Biochemist: The target is an NADP-dependent 7-alpha-hydroxysteroid dehydrogenase from Stappiaceae, possibly just one domain. The site combines strands with neighbouring helices and loops, and the starting design is an 89-residue minibinder.

Target: MRLAKAVFPHIGNHGCGSFVAISGIEAGQPRLPFTLGPTRLALHGFIQLLADRYGRQGIRFNAVAPGLMESAHAEFHPEWTETVPMGRVGRNEEVGRTIAFLLSEASSYITGQCLTVDGGVNRPVGN

Starting binder: MTRFRQRFLFDEDGIPVVLAIERDDGSIILSEPPFDPDEYGLTPEETIRDMARFIRDVLRAAYGDVEFTYEGLDADGNPVDVLPYVPDQ

Here is the predicted structure of the unmutated complex.
């Protein structure tokens, strides 16, 4: 993961830290839903390893995985929300507030997690 | 005032593969394309541009008065021009 090499020298420069990784968003014709594809599983595992490695230093690592968002391409179709339990696309503000929460002290005991912000589409097993 | 530096990281073929976002307080928000763009009919460049736009819109919605700067680095860490990938304001 090139991200780790790019950012590791800066970890701990400010005492405690919080890092948020953002999984890619659907930009084209989504095969709804894609919140737990192979790439997202690899990202979650990487976040857990970072949390384990740096947790004793007070440095937190979490991920956000957006579902179908209002920023989706002009190919948005109303029928795509039929598979979303909340019955709508997500707003950019809803993802942004989750990121801000994870960067803030309000989430000071949260690390190693991947939070799906997808209106209920993701159905993890065994968590 | 919150400022974000969006940083495009290019591989040895000149393809932008990572978008790293840094706040002026040193916190880091990381983003990479975690999926195969070919399944969605997108080039890697289109994918990174869409991610940069989404991240900009998300951060504006969360933080309001936000300034963005943009820069690109090649595989050796040298500056590269990123205007083709910067989202329209």
């Amino acid at each position: 993961m090139r991200l780790a090499k790019a950012v590791f020298p800066h970890i701990g420069n400010h005492g405690c830290g919080s890092f948020v990784a953002i999984s890619g968003i659907e930009a084209g014709q989504p095969r709804l839903p894609f919140t737990l594809g192979p790439t997202r599983l690899a990202l979650h595992g990487f976040i857990q390893l970072l949390a384990d490695r740096y947790g004793r230093q007070g440095i937190r690592f979490n991920a956000v995985a957006p579902g179908l968002m209002e920023s989706a391409h002009a190919e948005f179709h109303p029928e795509w929300t039929e598979t979303v339990p909340m019955g709508r696309v997500g707003r950019n503000e809803e993802v942004g507030r989750t990121i801000a929460f994870l960067l803030s002290e309000a989430s000071s005991y949260i690390t190693g997690q991947c939070l799906t912000v997808d209106g209920g589409v993701n159905r993890p097993v065994g968590n | 005032m919150t400022r974000f530096r969006q940083r495009f990281l290019f591989d040895e073929d000149g393809i932008p593969v990572v978008l790293a976002i840094e706040r002026d307080d040193g916190s880091i928000i990381l983003s990479e394309p975690p999926f195969d763009p070919d399944e969605y009919g997108l080039t890697p460049e289109e994918t990174i541009r869409d991610m940069a736009r989404f991240i900009r819109d998300v951060l504006r919605a969360a933080y309001g008065d936000v300034e963005f700067t943009y820069e690109g680095l090649d595989a050796d860490g040298n500056p590269v021009d990123v205007l083709p990938y910067v989202p329209d304001q």

Structural biologist: All structures and outcomes here are computational predictions, not measured in any assay. The binder's third strand pairs with the target strand carrying Val20 and Ile22, while its helix lies against the target helix around Asn92. Each round changes the parent, the best binder so far.

Biochemist: First comes Glu32Tyr/Pro34Met, in a loop. Glu32 grazes target Leu3, Ile22, Ser23 and Gly24, and Pro34 grazes that glycine. Would this variant outcompete the parent?

Structural biologist: Plausibly not; they look evenly matched in the model. The binder shifts, with Tyr32 against target Ser23 and Thr39 and Met34 against target Glu26, for no net gain.

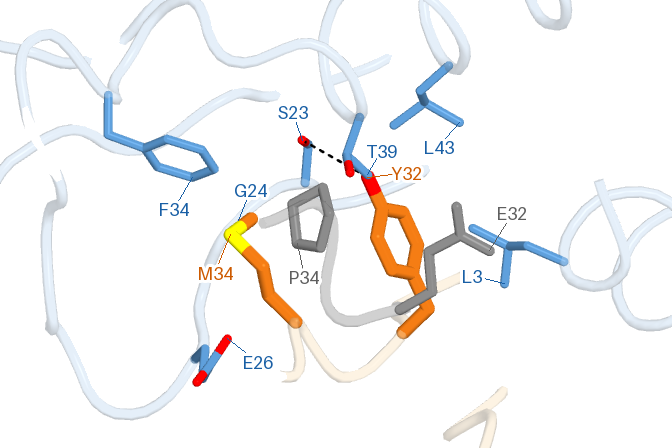
Glu32Tyr/Pro34Met near target Ser23, Glu26 and Thr39, with old side chains gray, new ones orange and target residues blue. The close-ups each come from a single predicted structure, whose polar contacts are dashed; a bond that most other predictions lack is treated as absent in the text.

Biochemist: In the helix, Ile55 brushes target Ile22 and Ala61 rests on target Glu93. Could Ile55Tyr/Ala61Phe tighten the hold?

Structural biologist: No, a looser hold is predicted, with no reliable placement. Either ring might crowd the helix off the target.

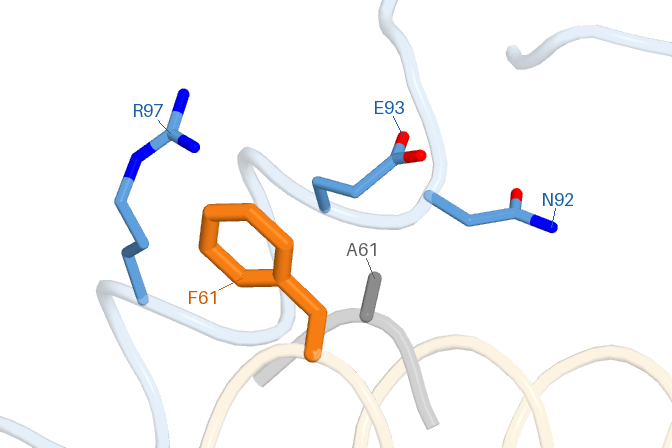
Ala61Phe beside target Asn92, Glu93 and Arg97.

Biochemist: Leu30 contacts target Leu3, Val7 and Ala21, and pairs its backbone with target Val20 and Ile22. Phe54 touches target Ile25, Pro66, Met69 and Asn92. Does Leu30Gln/Phe54Met reduce affinity?

Structural biologist: Yes, predicted affinity falls, and the binding mode becomes uncertain. An amide among hydrophobic groups or the lost ring could be responsible.

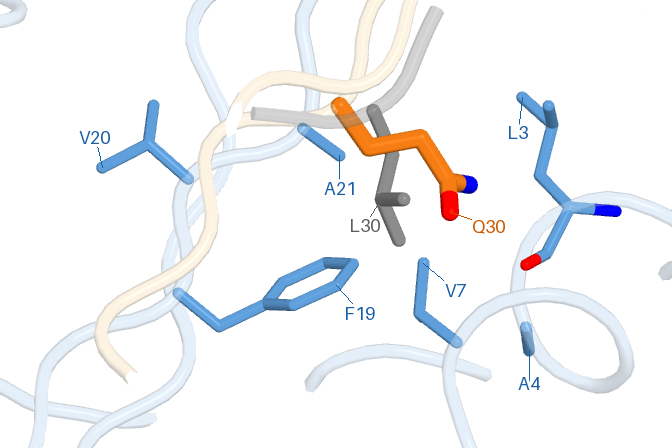
Leu30Gln among target Leu3, Val7 and Ala21.

Biochemist: Leu9Lys/Leu30His replaces that same strand leucine, plus one skimming target Ala6. Would it beat the parent?

Structural biologist: No, it is expected to lose. The binder moves, Lys9 finds no lasting partner, and His30 keeps only the backbone bond to target Ile22. Histidine may suit this greasy patch poorly.

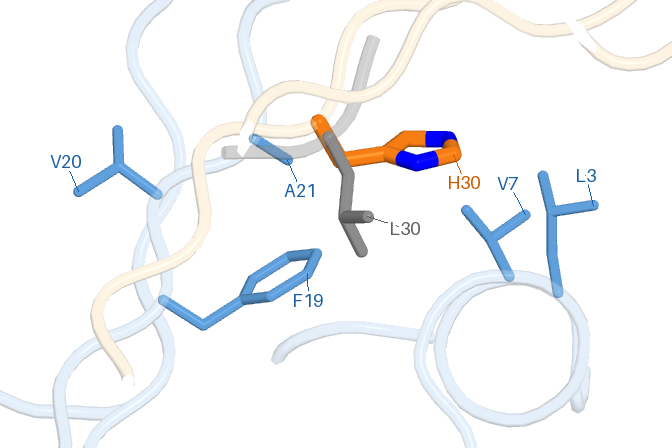
Leu30His near target Leu3, Val7 and Val20.

Biochemist: Could Leu9Val/Tyr40Glu/Asp50Tyr/Met51Tyr strengthen the grip? Leu9 skims target Ala6, Tyr40 skims target Gly28 and Gln29, and the others make no steady contact.

Structural biologist: No, the modelled grip stays similar. Val9 still skims target Ala6, Tyr50 grazes target Ala27, and Glu40 and Tyr51 engage nothing, so these changes seem peripheral.

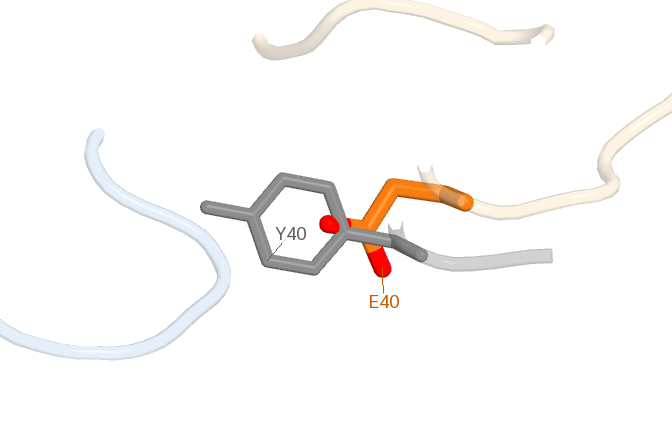
Tyr40Glu, with the old binder laid onto the new pose and no target residue close enough to draw.

Biochemist: Leu30Ala/Leu42Phe trims the leucine on target Leu3, Val7 and Ala21 and enlarges an unengaged loop residue. Does affinity drop?

Structural biologist: No, computed affinity seems steady. Ala30 only brushes target Ile22, while Phe42 reaches target Gln29. That may compensate, or position 30 may tolerate shrinkage better than polarity.

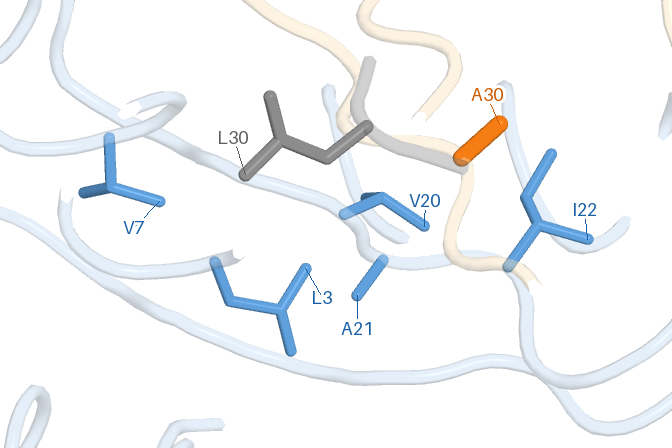
Leu30Ala near target Leu3, Val7 and Ile22.

Biochemist: Ser31, in the third strand, lightly touches target Ile22. Would Ser31Trp outcompete the parent?

Structural biologist: Plausibly not; the prediction is a tie. The indole covers target Ile22 and Ile25, and binder Glu32 gains a salt bridge to target Arg2. There is room for bulk, but no evident reward.

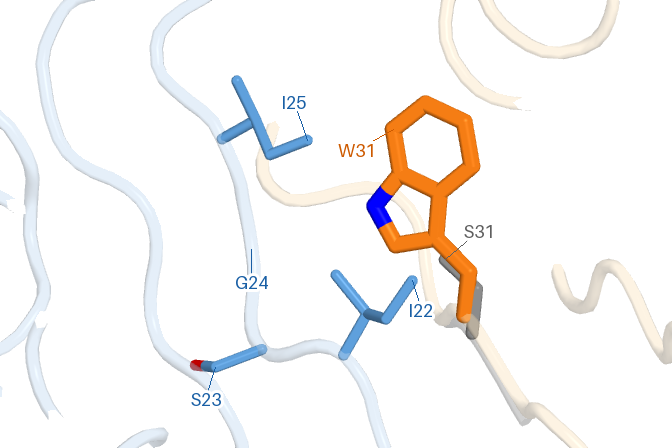
Ser31Trp beside target Ile22 and Ile25.

Biochemist: Loop residue Asp11 just reaches target Arg2. Could Asp11Ser give a tighter hold?

Structural biologist: No, a similar hold is expected. Serine loses that touch, which apparently contributes little.

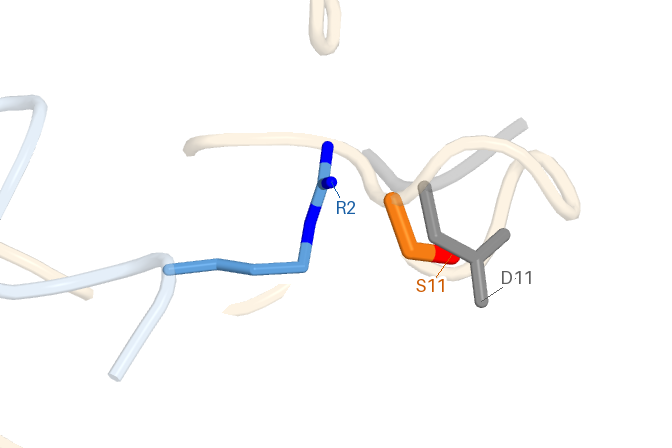
Asp11Ser near target Arg2.

Biochemist: Tyr40Phe removes the hydroxyl from the residue skimming target Gly28 and Gln29. Does it cost affinity?

Structural biologist: No, predicted affinity holds. Phe40 has no stable contact. Binder Asp11 gains a salt bridge to target Arg2 while binder Phe54 leaves target Met69, and the hydroxyl seems dispensable.

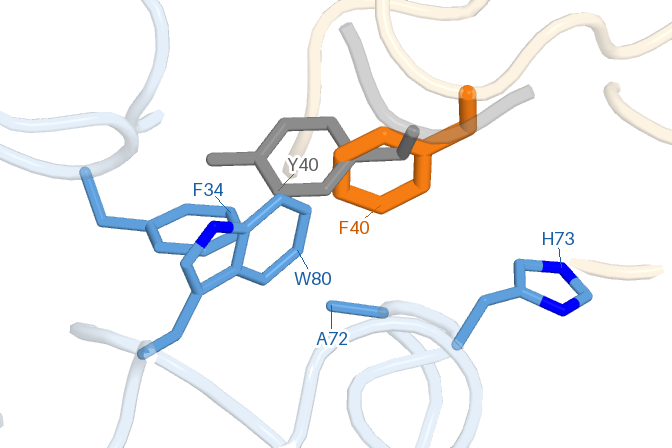
Tyr40Phe near target Phe34, His73 and Trp80, with the old binder laid onto the new pose.

Biochemist: Back in the helix, Met51 has no steady partner and Ile55 brushes target Ile22. Would Met51Glu/Ile55Leu beat the parent?

Structural biologist: Yes, the model favors it, and it becomes the parent. Leu55 settles against target Ile22, and Glu51 grazes target Ile22 and Gly24. Leucine's shape and helix preference may help, though neither change is isolated.

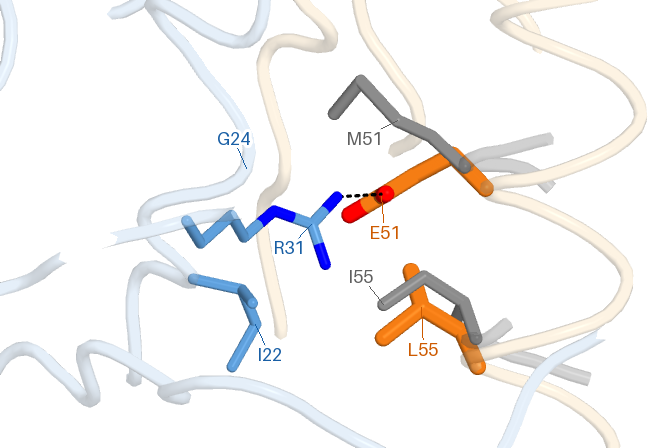
Met51Glu/Ile55Leu near target Ile22, Gly24 and Arg31.

Biochemist: Ile28 now lies on target His10 and Phe19, its backbone bonded to target Val20. Could Ile28Thr tighten the hold?

Structural biologist: Yes, a tighter hold is predicted, and this carries forward. Thr28 gives up target His10, keeps the other contacts and adds a backbone bond to target Ser18. A smaller, still beta-branched residue probably lets the strands pair further.

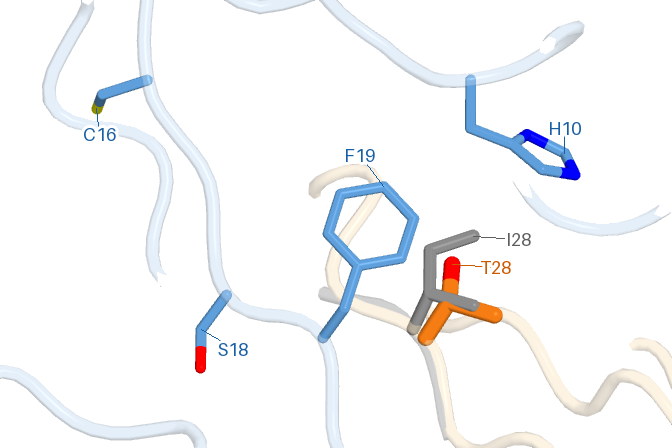
Ile28Thr beside target His10, Ser18 and Phe19.

Biochemist: Does Leu30Gln/Ser31Asn/Pro33Ala/Leu42Phe reduce affinity? Leu30 pairs with the target strand and touches target Val7. Ser31 and Pro33 graze target Ile22 and Gly24 respectively, and Leu42 is unengaged.

Structural biologist: Yes, computed affinity falls sharply, and no convincing complex forms. Gln30 is again a suspect, though it never appears alone.

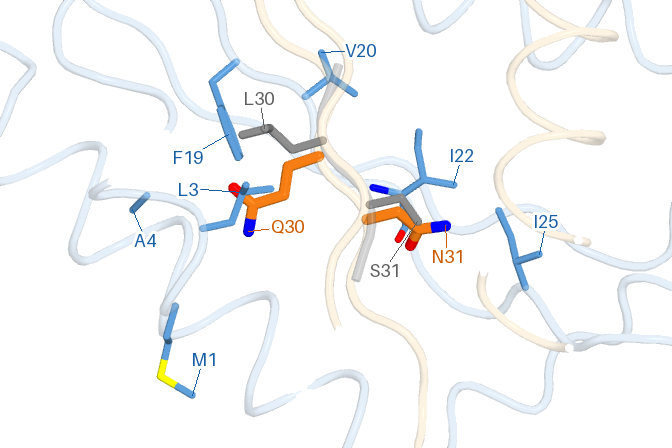
Leu30Gln/Ser31Asn near target Leu3, Val20 and Ile22.

Biochemist: Ile15Glu/Leu83Ala changes two loop residues without steady target contacts. Would it outcompete the parent?

Structural biologist: No, it is predicted to lose. Neither new residue engages the target, yet binder Val18 and Glu32 leave target Arg2. The effect seems indirect, perhaps through the binder's own packing.

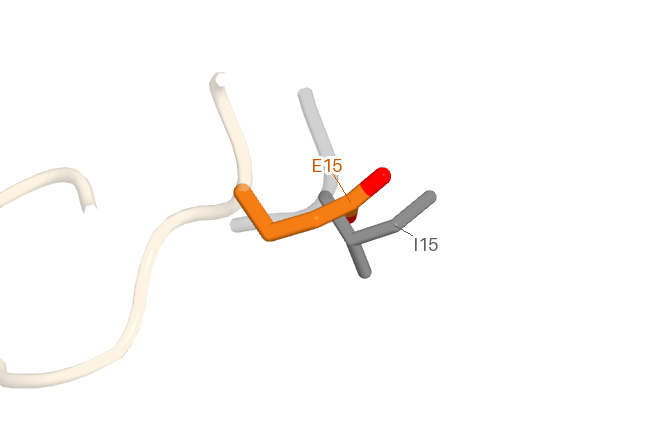
Ile15Glu, with no target residue close enough to draw.

Biochemist: Ser27 grazes target Ser18 and Leu103, while Val58 rests on target Asn92 and Val95. Could Ser27Asn/Val58Ala improve the grip?

Structural biologist: No, the modelled grip stays similar. Asn27 hydrogen-bonds to the backbone of target Ser18 and Leu103. Ala58 makes only light contact, and binder Phe54 takes up target Asn92 and Val95. Gains and losses may cancel.

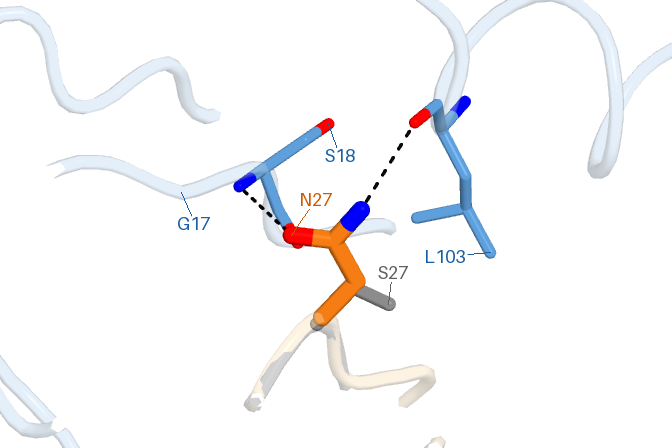
Ser27Asn beside target Ser18 and Leu103.

Biochemist: Glu51 skims target Ile22 and Gly24, and Leu55 sits on that isoleucine. Does Glu51Gln/Leu55Lys weaken binding?

Structural biologist: Yes, by a large predicted margin. Gln51 grazes target Gly24 and Lys55 still meets target Ile22, but the binder shifts and its Val18 and Glu32 lose target Arg2. Placing a charge against isoleucine is a likely cost, and losing the acid may add to it.

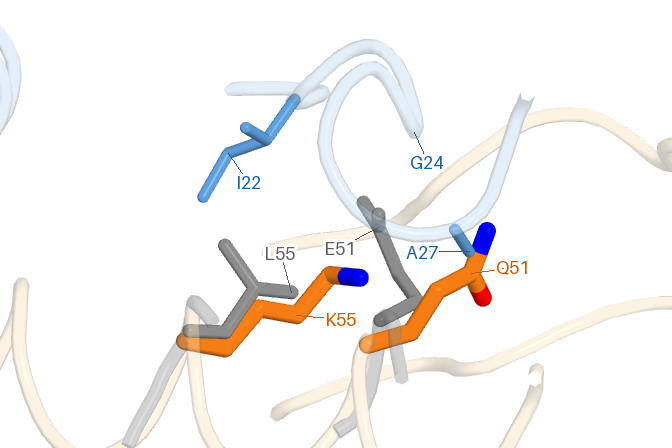
Glu51Gln/Leu55Lys near target Ile22, Gly24 and Ala27.

Biochemist: In Gln6Met/Ala20Leu/Ser27Asn/Val58Ala, the first two positions lack steady contacts. Ser27 grazes target Ser18 and Leu103, and Val58 touches target Asn92 and Val95. Would it beat the parent?

Structural biologist: Yes, it is expected to win, and all four changes are kept. Leu20 reaches target His10, Asn27 makes its two backbone bonds, Ala58 meets target Asn92, and Met6 stays unengaged. Asn27 with Ala58 was neutral before, so the added pair seems to matter, most plausibly Leu20 covering the histidine that position 28 released.

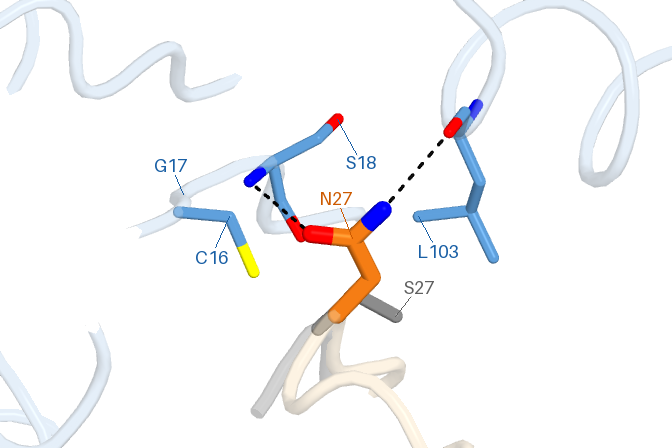
Ser27Asn near target Gly17, Ser18 and Leu103.

Biochemist: Ser31 now rests against target Ile22. Could Ser31Pro tighten the hold?

Structural biologist: No, a much looser hold is predicted. Pro31 only skims target Ile22 and Ile25, and binder Arg23 and Glu32 lose hydrogen bonds to the target backbone. Proline lacks an amide hydrogen and restricts the backbone, so it probably distorts the pairing strand.

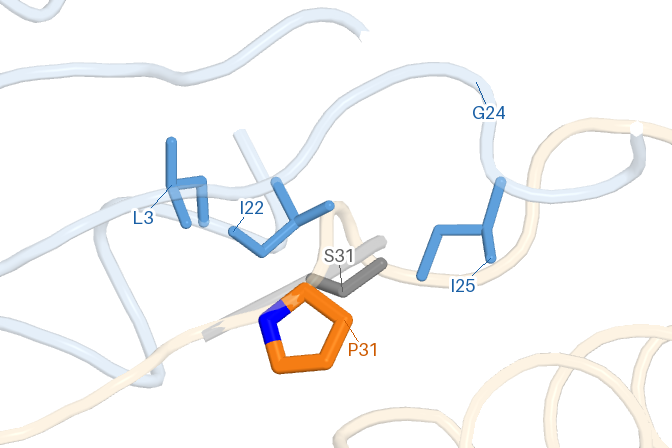
Ser31Pro near target Leu3, Ile22 and Ile25.

Biochemist: Does Asn27Ser/Ser31Val/Leu42Ala/Glu51Arg reduce affinity? Asn27 bonds to the backbone of target Ser18 and Leu103, and Glu51 to that of target Ile25. Ser31 contacts target Ile22, and Leu42 grazes target Gln29.

Structural biologist: Yes, modelled affinity decreases. Ser27 and Val31 touch only lightly, Ala42 is unengaged, and Arg51 lies on target Ile25 without the bond. The lost hydrogen bonds are a plausible cause, but no single change can be blamed.

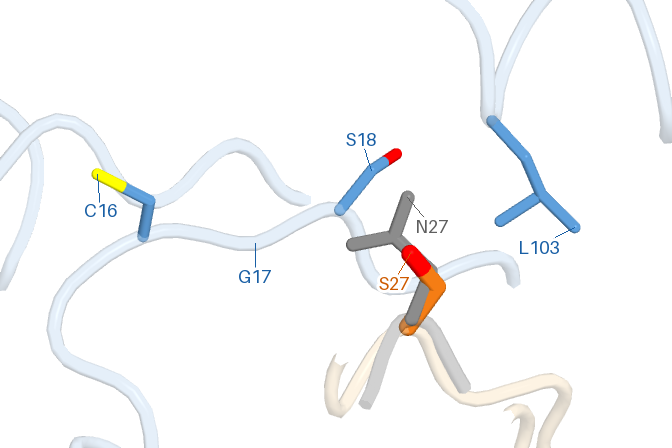
Asn27Ser beside target Ser18 and Leu103.

Biochemist: Pro34 skims target Gly24 and Arg31. Would Pro34Asp outcompete the parent?

Structural biologist: Plausibly not; they are computed to be about equal, so the parent stays. Asp34 grazes target Thr39 and forms no salt bridge with target Arg31. This loop position seems permissive.

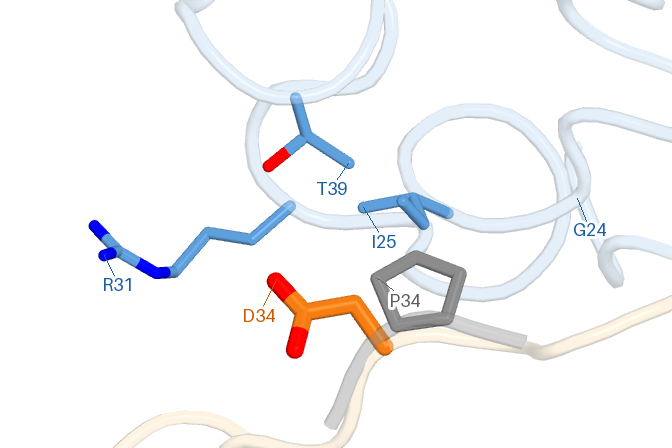
Pro34Asp near target Gly24, Arg31 and Thr39.

Biochemist: Which design is best overall?

Structural biologist: The one carrying Gln6Met/Ala20Leu/Ser27Asn/Ile28Thr/Met51Glu/Ile55Leu/Val58Ala. It is predicted to bind far better than the start, with a confidently modelled interface.

Its sequence: MTRFRMRFLFDEDGIPVVLLIERDDGNTILSEPPFDPDEYGLTPEETIRDEARFLRDALRAAYGDVEFTYEGLDADGNPVDVLPYVPDQ

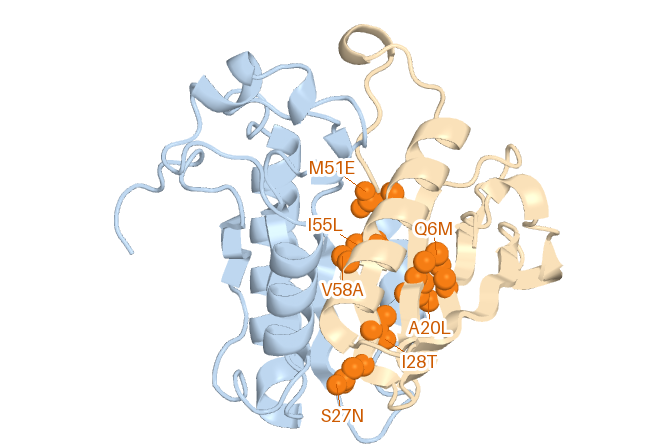
The whole final complex, target pale blue and binder pale orange, with side chains that differ from the start as orange spheres.

Biochemist: What does this target want from a binder?

Structural biologist: The predictions favor a strand paired with target Ser18, Val20 and Ile22. On the binder, that means threonine at 28, the one gain traced to a single change, and a nonpolar residue at 30 facing target Leu3 and Val7. The best design also has Asn27 bonding to the target backbone, Leu20 covering target His10, and Asp11 and Glu32 pairing with target Arg2.

Along the binder helix, the favored arrangement puts Glu51 at the backbone of target Ile25, Leu55 on target Ile22, and Phe54 across target Ile25, Pro66, Met69 and Val95. Alanines at 58, 61 and 62 fit against the target helix.

Proline at binder position 31 is the clearest thing to avoid. On evidence from combined changes, the predictions also disfavor polar residues at 30, positive charge at 51 or 55, aromatic rings at 55 and 61 together, and replacing Ile15 and Leu83 together, even though neither steadily touches the target.